# A helical minibinder against a bacterial DUF2203 protein

A glutamate stands amid the alanines, valine, isoleucine and leucines of a largely helical site on the target, a bacterial DUF2203 domain-containing protein. All structures and binding effects described here come from computational prediction, and none has been measured at the bench.

Target, possibly one domain of the full protein: MRLFTVEEARAVLRTLLPEIGRMVAAARRAEQLERRIVAAARTAAKNGHMRDRIPPQDEAGPGELEELRSVLQASLRTIAAAGVEVKDLRRGLVDFPAERAGEVVYLCYEYGEPDIQSWHPADTGYAGRRPLSEF

Starting binder, 69 residues: GVDELKKEVKKKIKKRFGSEDDEYDEAIREFIIEQFDDEEILKQILKKIEKAKDPIFFILFILIKALKQ

In silico complex, binder last:
């Protein structure tokens, strides 16, 4: 497991930002397609049009879903190869393993934040994040 | 049987991917599972639940399967 300093994590983050952005966009599009396809299927079933099947109702066929899966897989491989852990694809929440006071902790970043500005203990996750002033 | 496998899939989805903030999305995933009638496909879905790192990969897997059947 790679342990980052704050400076190293920020440098690697700058390199990874385009990939994290692609991951987030693909994840949100996949969620959007799920909701749209199921809503259409529920409407068709309500009208007696479809009973127990999800109809192929627009351009959101298997090809786009397979393409989104490929993008997500590639993004995850690239991010993991840098030693970074993805905690939430849709939010773009990533953790950089680090050390503080002899313990493994995580420098955390959520896509849309200006930079790494917080950390959290291993046992609390993102919910327990603290400012870098306490690092 | 199929009905038993569907119940097991739904239970594992809730255990693995459920949260209080995602009850609507959980209902959507359960609706998708109801569209399958094949024991072998449902067994593949069970295996995928165990291996998936993130719910989005699982969602993509079941959506692609549902659209192709």

That glutamate is the target's Glu34, and the binder initially rests Ile28, Ile59 and Leu63 against it, using its helices 2 and 4. Mutations are always in the binder. Each variant is built on and compared with the current lead, the best design so far, beginning with the starting sequence.

## The far half of helix 4

L60E+L67F is predicted to be strongly deleterious. In the current lead, Leu60 lies against the target's Ala30, Leu65 and Arg69, and Leu67 against its Ile37. The variant has no reliable bound arrangement. Burying a carboxylate at 60 could be costly, but the bulkier ring at 67 may also contribute.

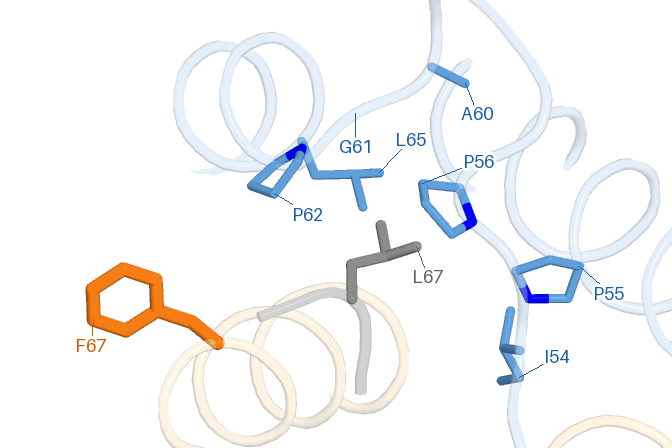
L67F overlaid on the earlier pose near target Ile54, Pro56 and Leu65, with the old side chain gray, the new one orange and target residues blue, as in all close-ups. In every panel, a dashed line is a polar contact in that particular model; the discussion ignores those that don't recur across predictions.

With L67D alone, the binder is far less likely to bind, by the model, and finds no settled position. Aspartate replaces the leucine that meets target Ile37. A short, charged side chain probably pays heavily for shedding water beside such a nonpolar neighbor.

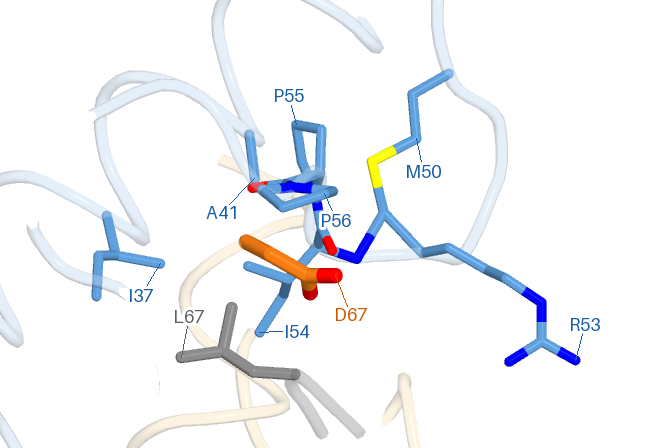
L67D overlaid on the earlier pose, with target Ile37, Ala41 and Ile54.

K68S+Q69D is predicted to be highly deleterious. Binder Lys68 touches target Pro62 and forms a salt bridge with Glu66, while binder Gln69, in the terminal loop, has no consistent partner. The variant cannot be placed with confidence. Removing a positive charge and adding a negative one near the target's Glu66 may be unfavorable.

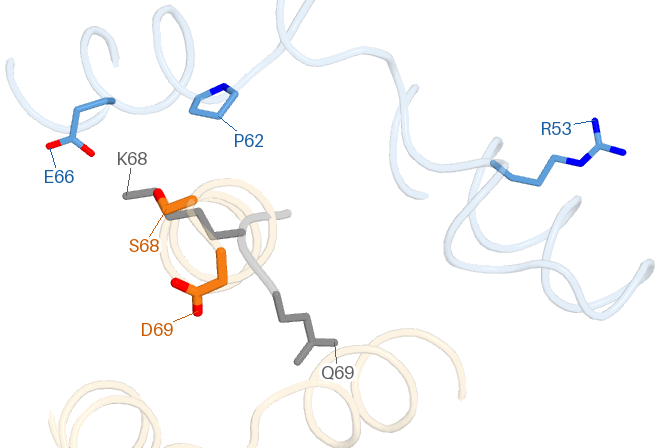
K68S+Q69D, with target Arg53, Pro62 and Glu66.

L60E+L63F leaves the design much less likely to bind, by the model. Binder Leu63 normally fits against target Glu34, Ile37 and Leu65, the last shared with binder Leu60. Again no dependable complex emerges. L60E is common to this variant and the first, which casts suspicion on it without clearing the phenylalanine.

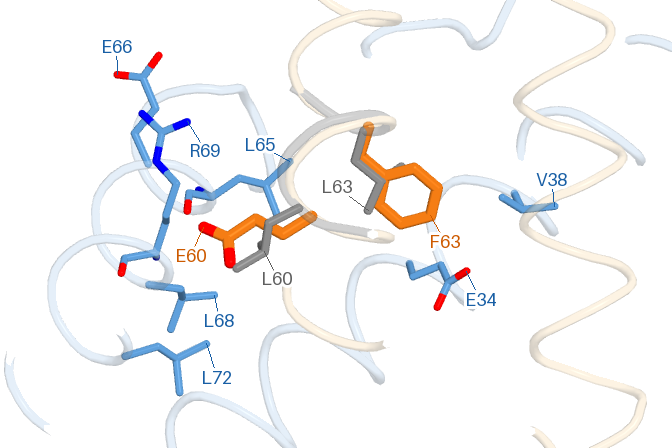
L60E+L63F overlaid on the earlier pose, with target Glu34, Leu65 and Arg69.

## Around the target's Glu34, Val38 and Ala27

For R29M+I59F, the predicted effect is strongly deleterious. Arg29 in binder helix 2 has no steady contact at this stage, whereas Ile59 in helix 4 leans on target Glu34. The variant's placement is uncertain. The ring may crowd Glu34, or the missing positive charge may matter near that acid.

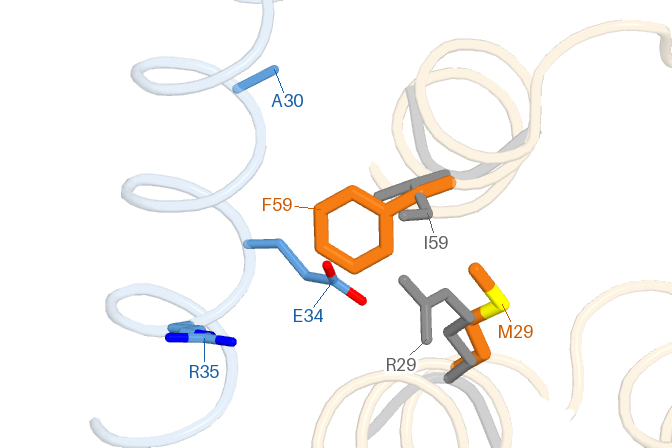
R29M+I59F overlaid on the earlier pose, with target Ala30, Glu34 and Arg35.

I28Q+D54L makes the binder far less likely to bind, by the model, with no convincing docked structure. Binder Ile28 covers target Glu34 and Val38, and Asp54, in the loop before helix 4, touches target Leu89. Glutamine may be too polar for the valine. Aspartates also often stabilize the start of a helix, a role leucine cannot fill.

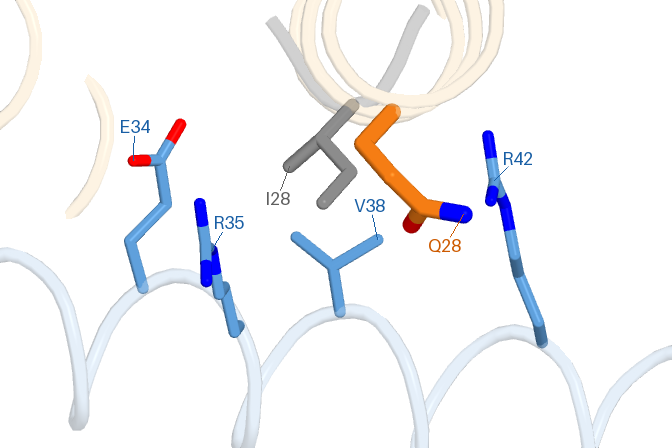
I28Q overlaid on the earlier pose, with target Glu34, Arg35 and Val38.

The pair I32W+I59M is predicted to be severely deleterious. It alters the helix 2 isoleucine on target Val38 and the helix 4 isoleucine on target Glu34, and the binding geometry becomes unreliable. Tryptophan may be too large here, though the flexible methionine could share the blame.

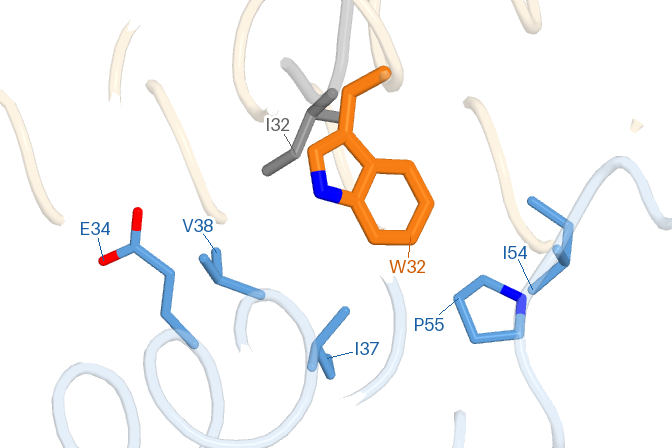
I32W, with target Glu34, Ile37 and Val38.

I56E on its own is predicted to be strongly deleterious. Ile56, near the start of binder helix 4, sits on target Ala27, and the glutamate variant yields no trustworthy complex. An alanine offers nothing to offset a charge, so this spot probably calls for a nonpolar side chain.

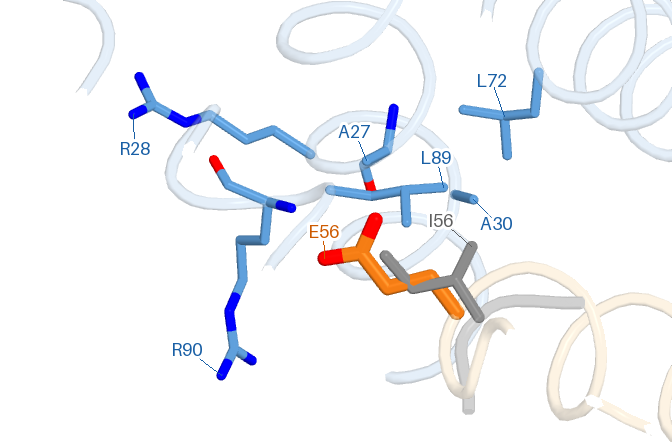
I56E overlaid on the earlier pose, with target Ala27, Ala30 and Leu72.

I32L is predicted to be beneficial and becomes the current lead. Leucine meets target Val38 just as isoleucine does, so the contacts do not explain the gain. Leucine's greater preference for helices, or a better fit of its branching, may be responsible.

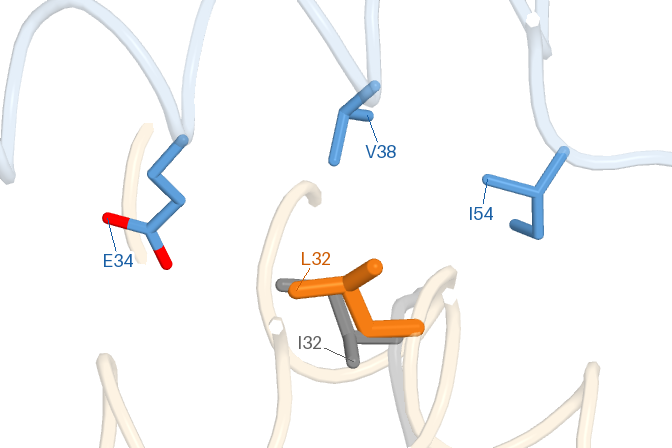
I32L, with target Glu34, Val38 and Ile54.

Adding L32N+I56L makes the design much less likely to bind, by the model. In the current lead, Leu32 covers target Val38, and Ile56 reaches target Ala27, Ala30 and Leu72. The variant has no well-defined pose. Asparagine, polar and a poor helix former, is the likelier culprit, but the change of shape at 56 is not tested separately.

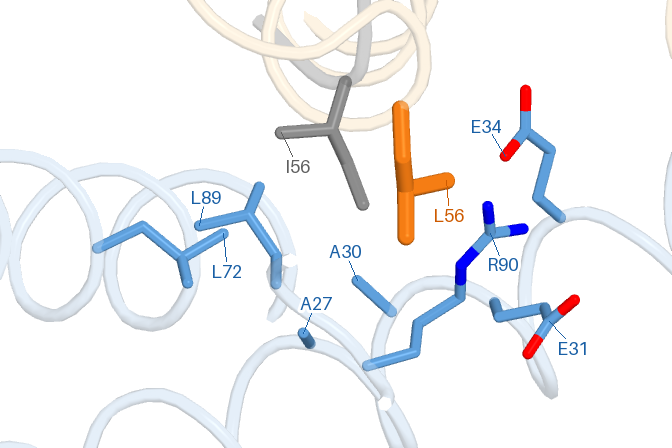
I56L, with target Ala27, Ala30 and Leu72.

With Y24E+I28M, the design is more likely to bind, by the model, and both mutations are carried forward. Neither tyrosine nor glutamate at 24 holds a steady contact here. Met28 keeps the isoleucine's contacts with target Glu34 and Val38 and adds Arg35, while binder Phe31 leaves Val38. Methionine's reach may help, as may an acid near the target's arginines.

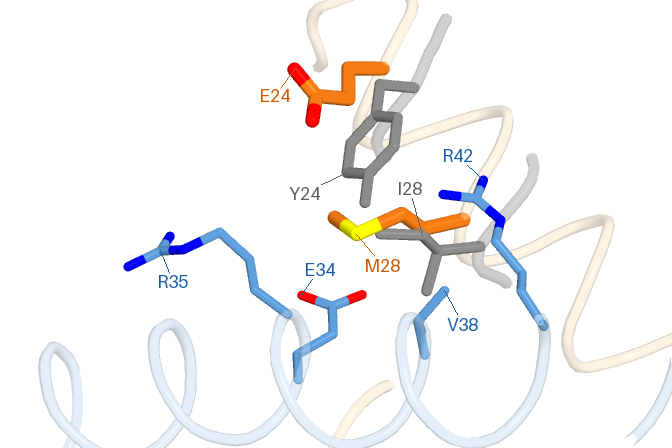
Y24E+I28M, with target Glu34, Arg35, Val38 and Arg42.

## The flanks of the interface

I56E+F61E is predicted to be strongly deleterious. Glu56 gives up target Ala27, Ala30 and Leu72 for contacts with Leu89 and Arg90, including a backbone hydrogen bond and a salt bridge, but lies close to the like-charged Asp88. Glu61 pairs with target Arg69, where the phenylalanine has no regular partner. Binder Arg29 and Ile59 both lose target Glu34. Given the result for I56E alone, the new salt bridges probably cannot repay the lost nonpolar packing.

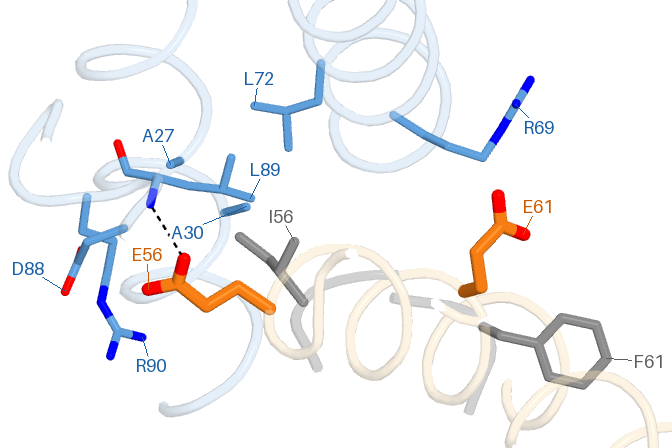
I56E+F61E, with target Ala27, Arg69, Asp88 and Arg90.

A66L+L67Q is predicted to be beneficial, giving a new current lead. At the end of binder helix 4, Leu66 grazes target Arg53 and Ile54, where alanine makes no steady contact. Gln67 trades the leucine's contacts with target Ile37, Gly61 and Pro62 for Gln57. Elsewhere, binder Asp54 gains a hydrogen bond to the Leu89 backbone, while Ile56 shifts from target Ala30 and Leu72 toward Glu31. Neither mutation can be credited alone, but position 67 seems to accept a neutral polar residue, suggesting that aspartate's charge or short reach is its problem.

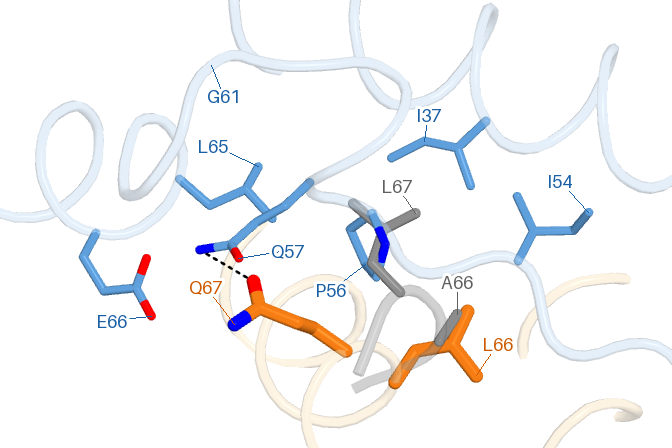
A66L+L67Q, with target Ile37, Ile54, Gln57 and Leu65.

F31T+F61E yields a design more likely to bind, by the model, and it takes over as the current lead. In helix 2, Thr31 touches target Val38 in place of the phenylalanine's Ala41 and Arg42. Glu61 again bridges to target Arg69. Binder Ile56 returns to Ala30 and Leu72, Gln35 meets target Ile54, and Asp54 loses its hydrogen bond. The smaller residue may let the helices seat better, or the charge pair may supply the gain. That F61E can be part of an improvement further implicates I56E in their earlier pairing.

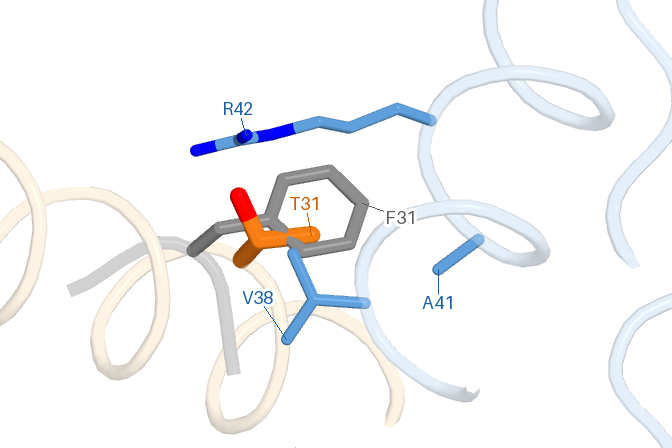
F31T, with target Val38, Ala41 and Arg42.

## Helix 4 packing and the helix 2 rim

F57L+L63S is predicted to be deleterious. Binder Phe57 spans target Leu72, Leu76 and Leu89; leucine keeps Leu72 and Leu76 but swaps Leu89 for Gln73. Ser63 hydrogen-bonds to target Glu34, yet gives up the packing against Ile37 and Leu65. Binder Arg29 also loses its salt bridge, and Ile56 slips off Ala30 and Leu72. The smaller side chains probably leave nonpolar surface poorly covered.

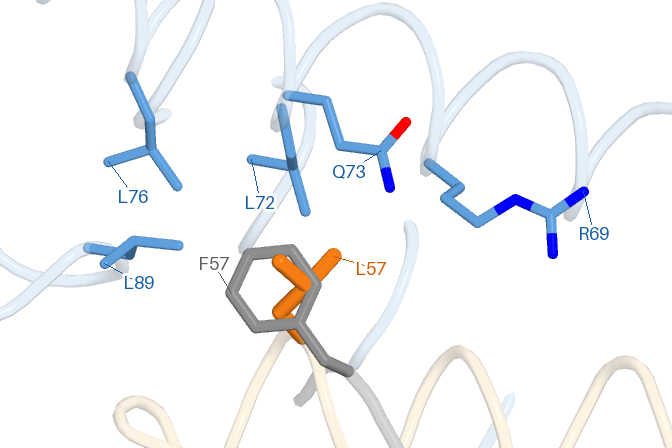
F57L, with target Leu72, Gln73, Leu76 and Leu89.

D25Q+A27D is predicted to be neutral, so the current lead stays. In helix 2, Gln25 brushes target Glu34, where the aspartate now has no steady partner. Asp27 turns the alanine's faint contact with target Arg42 into a salt bridge. Meanwhile binder Ile56 moves from Ala30 and Leu72 to Glu31 and Leu89. An exposed charge pair may be worth little, or this shift may cancel it.

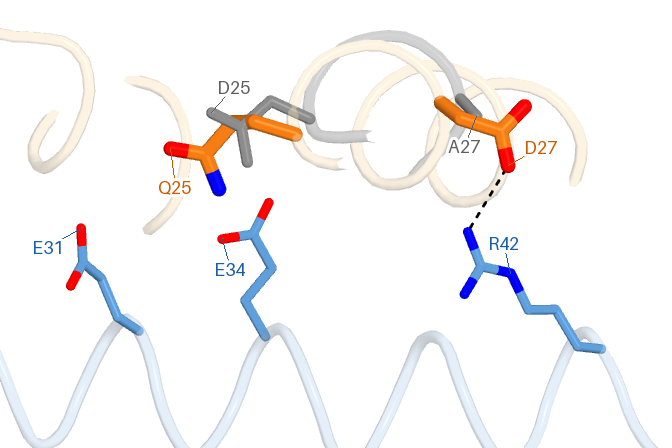
D25Q+A27D, with target Glu31, Glu34 and Arg42.

With I45A+L63S, the binder is far less likely to bind, by the model. Position 45, in helix 3, has no steady target contact with either residue. Ser63 only skims target Glu34, Ile37 and Leu65, which the leucine packs against, and the bridge from binder Arg29 to Glu34 disappears. Both L63S variants fall behind, consistent with a need for nonpolar bulk at 63. I45A may additionally loosen the binder's own fold.

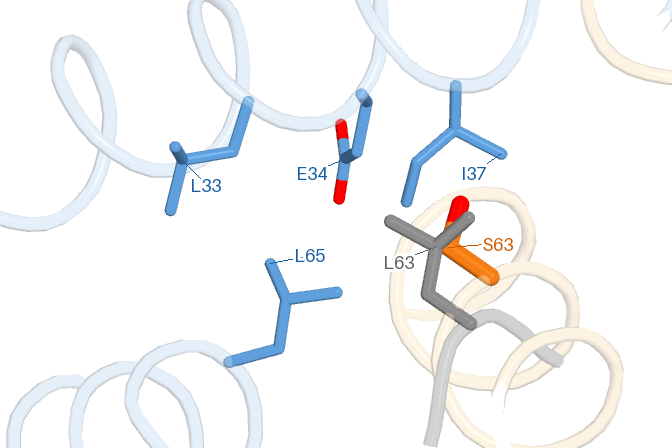
L63S, with target Glu34, Ile37 and Leu65.

## What the site favors

The best design overall carries Y24E+I28M+F31T+I32L+F61E+A66L+L67Q. By the model it is far more likely to bind than the starting design, and its interface is predicted with confidence.

Final binder: GVDELKKEVKKKIKKRFGSEDDEEDEAMRETLIEQFDDEEILKQILKKIEKAKDPIFFILEILIKLQKQ

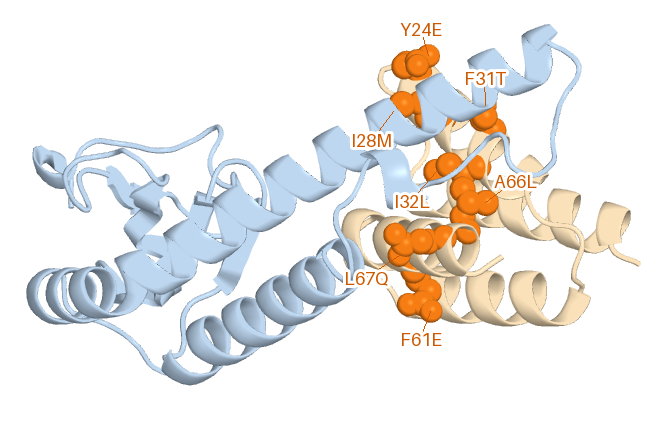
The final complex, with the target pale blue, the binder pale orange and side chains that differ from the start as orange spheres.

The predictions favor a nonpolar face on binder helix 4. Ile56 covers target Ala27, Ala30 and Leu72, and Phe57 spans Leu72, Leu76 and Leu89. Leu60 meets Ala30, Leu68 and Arg69, while Ile59, Leu63 and Ile64 together cover Glu34, Ile37, Leu65 and Glu66. On helix 2, medium or small side chains surround target Val38: Met28, Thr31 and Leu32, with leucine preferred to isoleucine at 32.

Polar residues fit around this core. In the final model, binder Glu24 pairs with target Arg42, Arg29 with Glu34 and Glu61 with Arg69, while uncharged Gln67 rests on Pro56 and Leu65. None of these is tested in isolation, and an extra salt bridge does not guarantee a predicted gain.

The predictions argue most directly against glutamate at 56 and aspartate at 67. Paired mutations also warn, less conclusively, against glutamate at 60, serine at 63, asparagine at 32, and aromatic bulk at 32, 59 or 63. The favored binder keeps its nonpolar core closely fitted and places complementary charges along the rim.